An antibody Fv against a MoaD/ThiS family protein

The starting design is an antibody Fv, with heavy and light variable domains (VH and VL), modelled against a MoaD/ThiS family protein from Candidatus Thorarchaeota. All structures and binding changes described here are computational predictions, not experimental observations.

Target sequence: MVTHVSDTAIKTRIRKLIVTEPKTVAQLLLELELSDDHVVLIGGKRVALDYQLEENDSVVVLPRIAGG

Starting design: VH: QVQLVQSGAEVKKPGASVKVSCKASGYTFTEYFIQWVRQAPGQGLEWMGEIYAGSGKAEYTENFKDRVTMTRDTSTSTVYMELSSLRSEDTAVYYCAREYILDNYIIALDVWGQGTLVTVSS VL: DIQMTQSPSSLSASVGDRVTITCGASENIGYQLNWYQQKPGKAPKLLIYGADSLEDGVPSRFSGSGSGTDFTLTISSLQPEDFATYYCQNLISTPITFGQGTKVEIK

Predicted structure:
């Protein structure tokens, strides 16, 4: 389970979260019902889907802009 | 201070493989993605794929997924791009570039390697 | 995939001219657009990020504007060292795509 904090600037769909238990970025995105192509940041740096998140990590999730 | 230095030019025959290296310095290598972009003579920029230096997780564009492998060595802060089954149309300059998150969550390629010319000829 | 279309493909201008290059995205990309400058024989160099923000060390004669699908790069007073090809790039979606480039030649 994750705690949800939102931000509304040019980043209206940006989600700021605190991780409540160990999981991968891919698992986090699945729990949030988000696609695997979302950008996940830790400490202002993008991490890959296999990145291991730990309890109390602060993450930022950027939406993929629709396209293709 | 941040720098990407690539391996030297290569001349290959069709059907061979090439492995280009990209050595990073001046930053914490494992915290960033490296992008690979190529440029055929007189042409524009074509994205090939990316690798996360922290885990080695790579993603490739559809055009290259069957022929490209990207790897990294954290002990030398180096990424590698290997392209197999080379064809004459693979003649290009191959660039590595660091992905960086700028103000307001803007993603950009802020530092580029000098490029590696790969010539594929009979 | 998001297609990036630049206009014009090339242009010639005199030193001191105001030069305008456009980039259109096939879908709304907000402000997620970068401009790169590439001089002959050199790697591309980040010029403008997020549509309108100048990278450090870039001369103030360069500016960017736009949002959504329509973006513009302007050189207010063209200098001899601005002879280069300019590329726009979408930056958040994969695959990363570049415009086809605009070659700027000095008359």
């Amino acid at each position: 389970m994750v705690t949800h904090v939102s931000d509304t600037a040019i980043k209206t769909r940006i989600r700021k979260l605190i991780v409540t238990e160990p999981k991968t970025v891919a698992q986090l995105l699945l729990e949030l019902e988000l696609s695997d192509d979302h950008v996940v940041l830790i400490g202002g740096k993008r991490v890959a889907l296999d990145y291991q998140l730990e309890e109390n990590d602060s993450v930022v999730v950027l939406p993929r802009i629709a396209g293709g | 201070q941040v720098q990407l230095v690539q391996s030297g030019a290569e001349v290959k025959k069709p059907g061979a493989s090439v492995k280009v290296s990209c050595k990073a310095s001046g930053y914490t290598f494992t915290e960033y993605f490296i992008q690979w972009v190529r440029q055929a003579p007189g042409q524009g920029l074509e994205w090939m794929g990316e690798i996360y230096a922290g885990s080695g997780k790579a993603e490739y564009t559809e055009n290259f997924k069957d022929r490209v492998t990207m790897t990294r060595d954290t002990s030398t802060s180096t990424v590698y791009m290997e392209l197999s089954s080379l064809r004459s149309e693979d003649t290009a300059v191959y660039y590595c570039a660091r992905e960086y998150i700028l103000d307001n969550y803007i993603i950009a390629l802020d530092v580029w390697g000098q490029g590696t010319l790969v010539t594929v000829s009979s | 995939d998001i297609q990036m279309t630049q206009s014009p493909s090339s242009l010639s201008a005199s030193v001191g001219d105001r030069v305008t290059i456009t980039c259109g995205a096939s879908e709304n990309i907000g402000y997620q657009l970068n401009w790169y400058q590439q001089k002959p024989g050199k790697a591309p160099k980040l010029l403008i990020y997020g549509a309108d923000s100048l990278e450090d060390g870039v001369p103030s004669r360069f500016s960017g504007s736009g949002s959504g699908t329509d973006f513009t790069l302007t050189i207010s007073s063209l200098q001899p060292e601005d002879f280069a090809t300019y590329y726009c790039q979408n930056l958040i979606s994969t695959p990363i795509t570049f415009g086809q480039g605009t070659k700027v030649e000095i008359k």

Numbering runs sequentially along each chain and follows no antibody scheme. Binder residues are marked VH or VL, and unmarked residues belong to the target.

VH makes most of the contacts. VH E50 and VH E99 form salt bridges with the target's R46, while VH E31 pairs with K45, which VH Y32 also touches. The rings of VH F33 and VH Y52 together cover R46, V47, A48 and Y51, and VH S55 and VH K57 meet D50. From the third heavy-chain loop, CDR-H3, VH I101 touches L41 and G44, VH I107 touches V39, and VH Y105 lies on a hydrophobic patch of I14, L41, V60 and L62. VL meets the target's C-terminal tail, from I65 to G68.

Each variant is compared with the parent sequence, meaning the best design up to that point.

The first variant is VH Y52L + VL S93Q. In the parent sequence, the tyrosine in CDR-H2 rests against V47, A48 and Y51, while the serine in CDR-L3 only grazes R64 and I65. The variant ranks far worse and is dropped. It cannot be placed reliably on the target, so there are no new contacts to read. Leucine may be a poor substitute for a broad, flat ring, but the two swaps cannot be separated here.

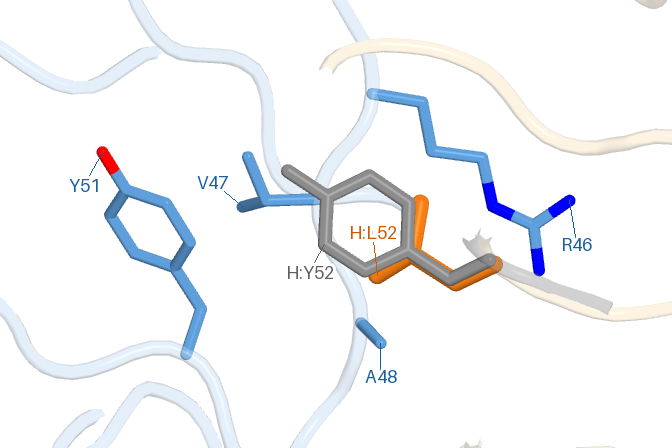
VH Y52L is laid onto the parent's pose, with the old side chain in gray, the new one in orange, and target R46, V47, A48 and Y51 in blue. Each close-up shows one of several predicted models, with close polar atoms joined by dashes; a bond that most other predictions lack is treated as absent in the text.

VL G30D puts an acid in CDR-L1, where glycine makes only faint contact with I65. This swap is predicted to be helpful, and the variant becomes the parent sequence. The aspartate forms a salt bridge with R13, and neighboring VL Y31 gains contact with I10. The likely benefit is a charge pair at a position that previously offered no side chain.

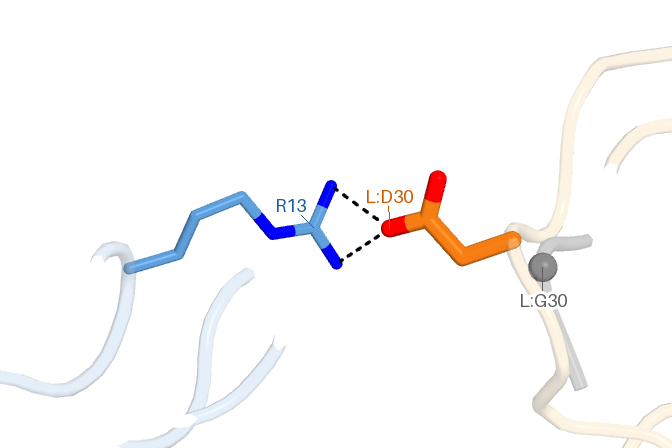
VL G30D is shown with target R13.

Next comes VH F33Y + VL Q32Y. The phenylalanine in CDR-H1 lies against R46, V47 and A48, and the glutamine in CDR-L1 touches I65. The pair ranks far worse and is set aside, with no dependable binding arrangement. Tyrosine adds only a hydroxyl to phenylalanine, but a closely fitted ring may have neither room nor a hydrogen-bond partner for it. This variant alone cannot show which swap is responsible.

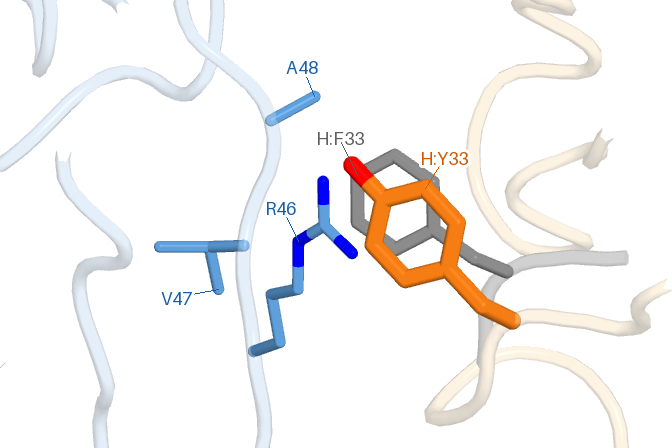
VH F33Y is shown with target R46, V47 and A48.

VH F33Y + VL T94K combines the same ring swap with a change at a CDR-L3 threonine that has no lasting target contact. It is predicted to be very harmful, so the parent sequence stays. Again the Fv finds no reliable placement, and suspicion falls on the swap that the two variants share.

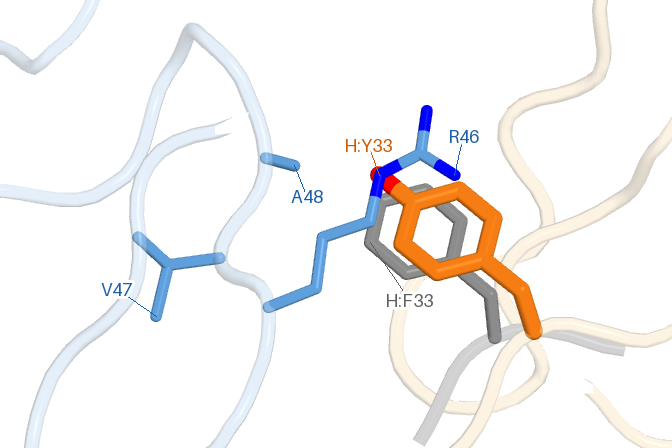
VH F33Y, here from the variant with VL T94K, appears beside target R46, V47 and A48.

VL Q32Y + VL T94K joins the two light-chain swaps, replacing the glutamine against I65 and the unengaged threonine. The pair is predicted to be harmless, ranking about level, and is not kept. The new tyrosine meets I10 and the lysine comes near the similarly charged R46, while the VL D30 bridge to R13 and the VL Y31 contact with I10 disappear. Since these swaps are tolerated together, VH F33Y is the likely cause of the two preceding losses.

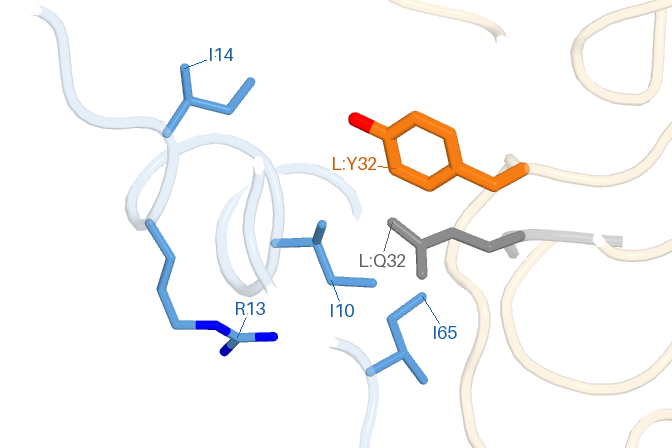
VL Q32Y is shown with target I10, R13, I14 and I65.

In VH E31D + VH I101V + VL T94K, the acid paired with K45 and the hydrophobic residue against L41 each lose a carbon, and the unengaged threonine becomes lysine. The variant ranks better, and all three swaps enter the parent sequence. VH D31 keeps the salt bridge and VH V101 keeps L41, while VL K94 sits near R46 and VL Y31 loses I10. These contacts do not explain the gain, and no single swap can be credited.

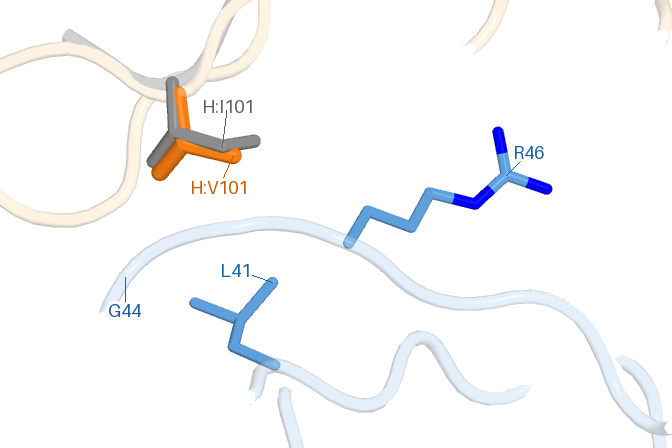
VH I101V is shown with target L41, G44 and R46.

VH V101A trims the side chain against L41 down to a methyl group. The result ranks far worse, with no trustworthy placement, and valine stays. Isoleucine and valine both reach this strand residue, so alanine is probably too small to fill the space. Their branching may also help hold CDR-H3 in shape.

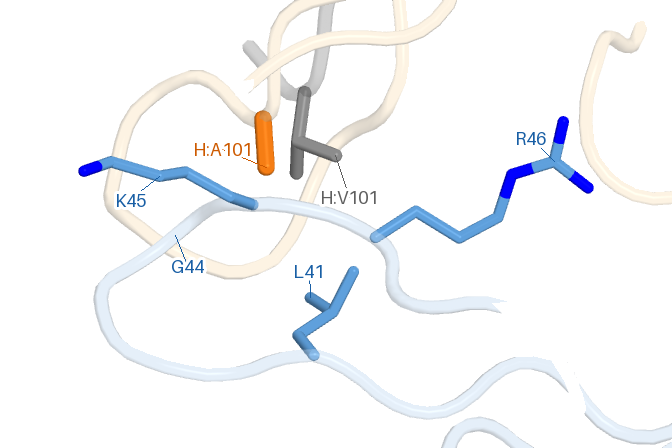
VH V101A is shown with target L41, G44, K45 and R46.

VH Y105M replaces the ring that spans I14, L41, V60 and L62. This single swap is predicted to be very harmful and is discarded. Methionine only brushes I14 and L62. Hydrophobic character alone seems insufficient, probably because a thin, flexible chain cannot cover the patch as a ring does.

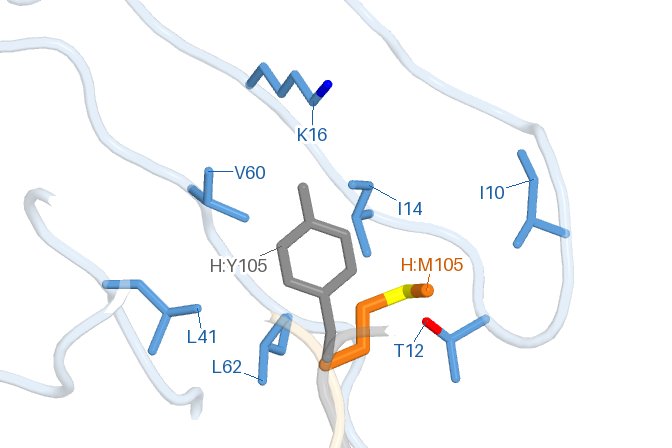
VH Y105M is shown among target residues including I14, L41, V60 and L62.

VH Y105V + VL E27H + VL K94Q changes that same tyrosine, the CDR-L1 glutamate that hydrogen-bonds to the backbone of G67 and G68, and the lysine near R46. It ranks far worse, and the parent sequence stands. Valine touches I10 and I14 but misses the rest of the patch, histidine has no stable contact, and glutamine just grazes R64. Reduced patch coverage is a plausible cause, although the lost bonds to the tail may contribute.

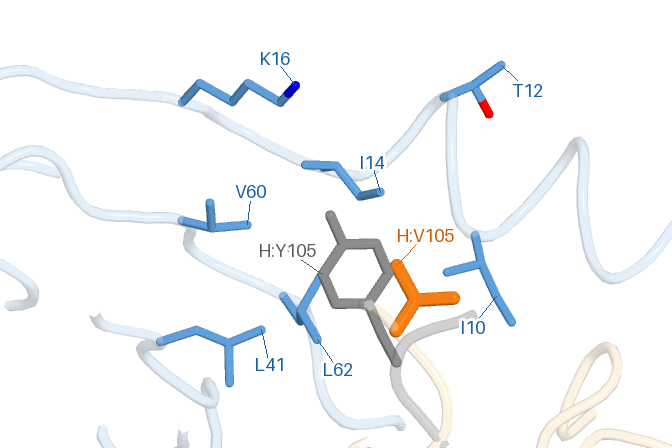
VH Y105V is shown among target residues including I10, I14, L41, V60 and L62.

VH E99D + VH Y105V + VL Y31G shortens a CDR-H3 acid paired with R46, replaces the ring on the hydrophobic patch, and removes a CDR-L1 side chain that currently has no stable contact. The combination is predicted to be very harmful and is not kept. The aspartate retains its bridge, but valine scarcely reaches L41 and L62. The Fv shifts, losing the contacts of VH K57 with A48 and VH I107 with V39, as VH V101 gains G44 and K45 and VL K94 moves to R64. The missing VH ring is again a likely contributor.

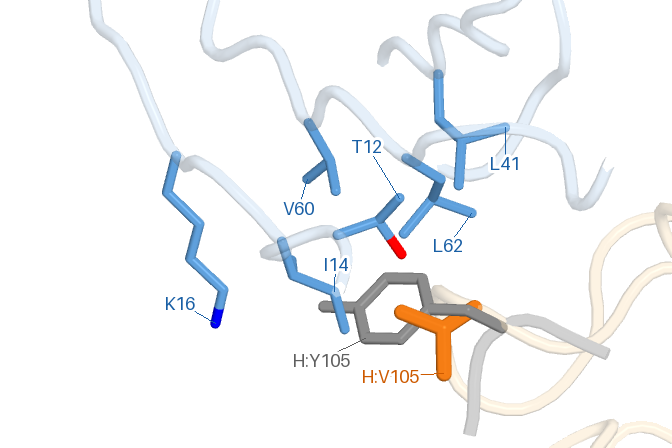
VH Y105V is shown with target T12, I14, K16, L41, V60 and L62.

VH Y32M + VH I106L alters the CDR-H1 tyrosine against K45 and a CDR-H3 isoleucine with no regular target partner. This variant ranks far worse and is dropped. Neither new residue holds a contact, and VH Y105 loses L41. The cost could come from uncovering K45, from disturbing the loop that presents VH Y105, or from both.

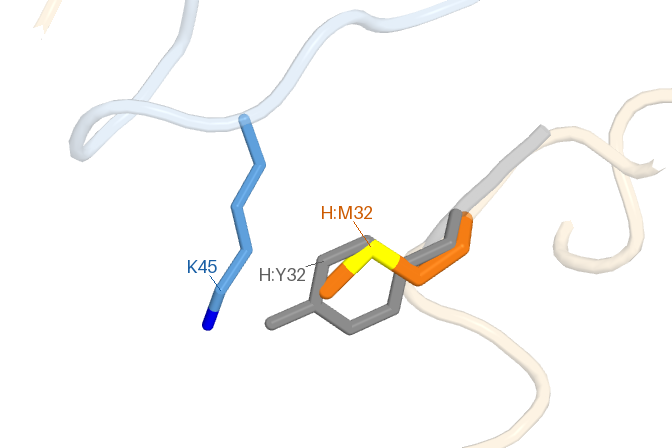
VH Y32M is shown with target K45.

VH S55T + VH I106V adds a methyl to the CDR-H2 serine that hydrogen-bonds to D50 and shortens that same isoleucine. The pair is predicted to be helpful and joins the parent sequence. Threonine keeps the hydrogen bond and also rests against D50. The valine has no persistent contact, and VL I92 loses one with L62. A closer fit at D50 may explain the gain, though an indirect effect of the valine is also possible.

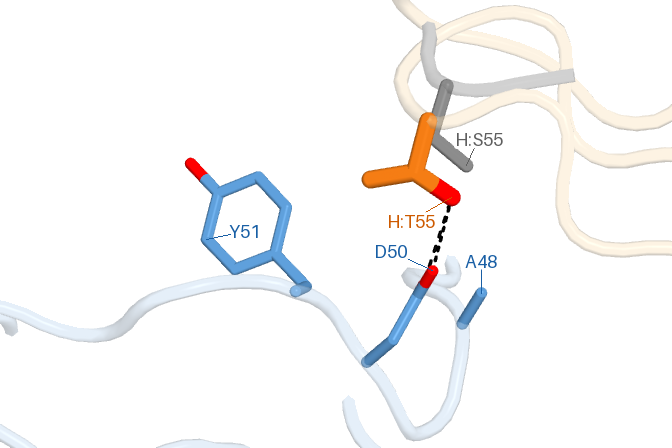
VH S55T is shown with target A48, D50 and Y51.

VH K57S + VL P95V replaces a CDR-H2 lysine lying against A48 and D50 and a CDR-L3 proline that does not engage the target. It ranks better, and both swaps are carried forward. Serine only skims A48 and D50, and valine makes no stable contact. Nearby, however, VL S93 and VL K94 now touch D37, and VL K94 hydrogen-bonds to the backbone of D36. Removing proline may let CDR-L3 settle against this acidic loop, but neither swap is tested alone.

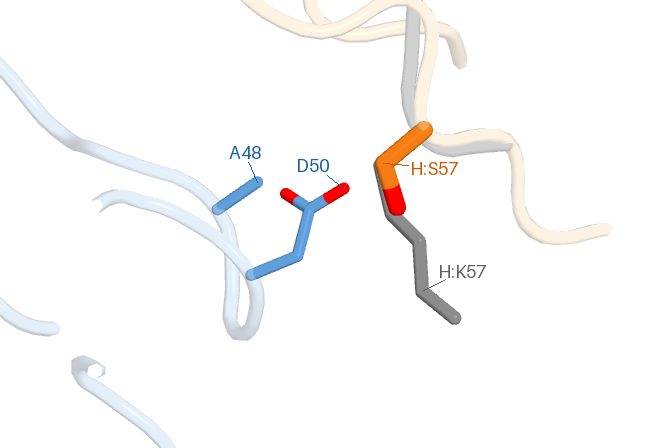
VH K57S is shown with target A48 and D50.

VH Y52Q + VH N104R exchanges the ring over V47, A48 and Y51 and a CDR-H3 asparagine in glancing contact with K11. The variant ranks worse and is left behind. Glutamine keeps only A48, arginine finds no steady partner, and VH T55 loses its hold on D50. Together with the earlier leucine variant, this suggests that the ring both covers the target and supports its own loop.

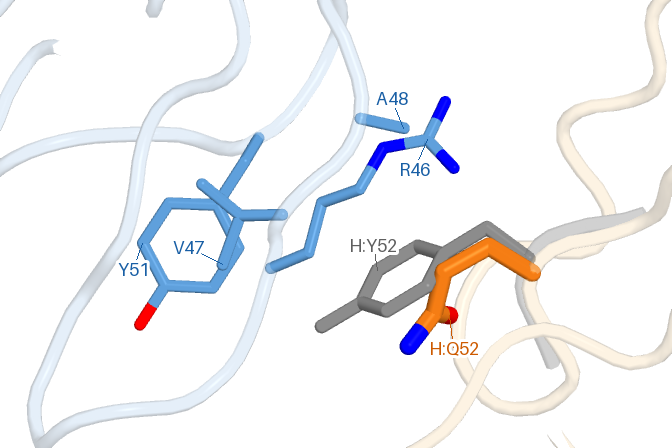
VH Y52Q is shown with target R46, V47, A48 and Y51.

VL Y31F removes the hydroxyl from a ring that now lightly touches I10. The swap is predicted to be harmless but brings no clear gain, so tyrosine stays. Phenylalanine rests against S6, and the hydroxyl appears to matter little here.

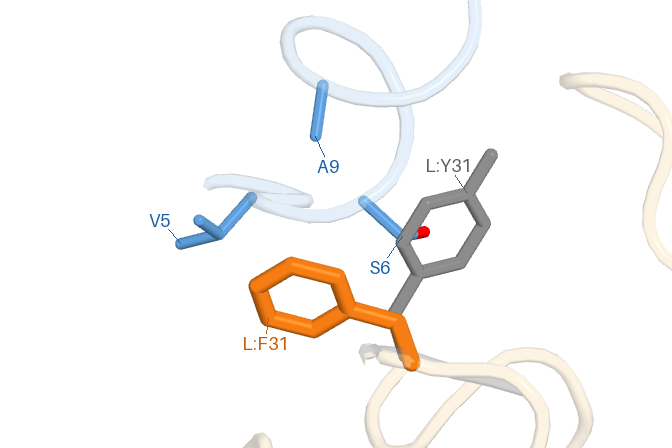
VL Y31F is shown with target V5, S6 and A9, with the parent laid onto the variant's pose.

VH D31N + VH V101I neutralizes the acid paired with K45 and restores isoleucine at the position against L41. The pair is predicted to be harmful and is not adopted. Asparagine still touches K45 but forms no salt bridge, while isoleucine keeps L41. VL K94 also loses its bond to D36 and leaves R46. The missing charge pair is a reasonable explanation, though the larger side chain may share the cost.

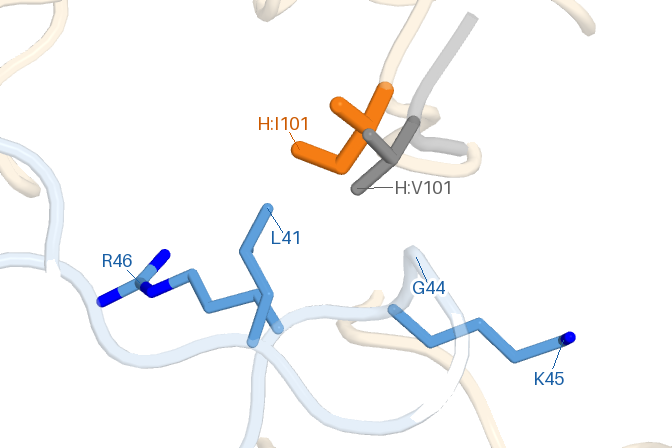
VH V101I is shown with target L41, G44, K45 and R46.

VH D31Q + VH F33D + VL D30Y changes the acid paired with K45, the ring against R46, V47 and A48, and the VL aspartate, which by now rests on I10. It ranks far worse and is rejected. The Fv sits differently, with glutamine at T12, the new aspartate grazing I14, and tyrosine against G43 and K45. Losing a salt bridge and a central ring together probably undermines the original arrangement.

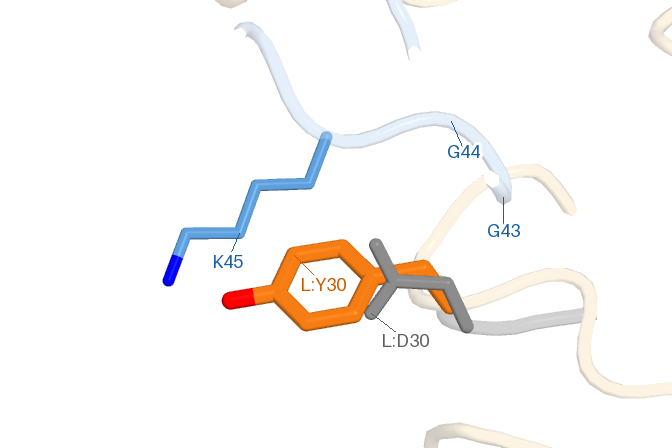
VL D30Y is shown with target G43, G44 and K45, with the parent laid onto the variant's pose.

The best design overall is the parent sequence established by VH K57S + VL P95V. Relative to the start, it carries VH E31D + VH S55T + VH K57S + VH I101V + VH I106V + VL G30D + VL T94K + VL P95V. It ranks far better than the starting design, and its interface is predicted with confidence.

Final design: VH: QVQLVQSGAEVKKPGASVKVSCKASGYTFTDYFIQWVRQAPGQGLEWMGEIYAGTGSAEYTENFKDRVTMTRDTSTSTVYMELSSLRSEDTAVYYCAREYVLDNYVIALDVWGQGTLVTVSS VL: DIQMTQSPSSLSASVGDRVTITCGASENIDYQLNWYQQKPGKAPKLLIYGADSLEDGVPSRFSGSGSGTDFTLTISSLQPEDFATYYCQNLISKVITFGQGTKVEIK

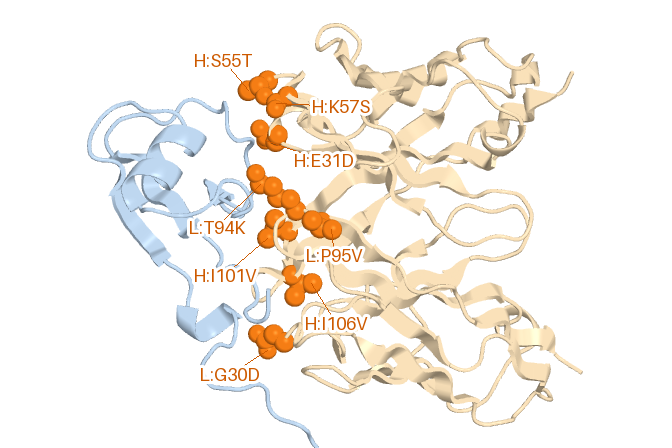
The final complex is shown with the target in pale blue, the binder in pale orange, and side chains that differ from the start as orange spheres.

Against this target, the predictions favor a core of well-fitted rings: tyrosine at VH 105 across I14, L41, V60 and L62, phenylalanine at VH 33 against R46, V47 and A48, and tyrosines at VH 52 and VH 32. A branched hydrophobic residue at VH 101, valine in the best design, covers L41, and VH I107 covers V39. Single swaps support the choices at VH 105 and VH 101, while the other ring preferences are inferred from combined swaps.

Around that core, the favored designs meet K45 with an acid at VH 31 and R46 with acids at VH 50 and VH 99, and offer D50 a small hydroxyl side chain at VH 55. Aspartate is preferred to glycine at VL 30, although its bridge to R13 gives way to contact with I10. The best design also brings CDR-L3 against D36 and D37, with lysine at VL 94 and valine at VL 95. The predictions argue against replacing the core rings with non-aromatic side chains or shrinking VH 101 to alanine, and probably against adding a hydroxyl at VH 33 or removing the charge at VH 31.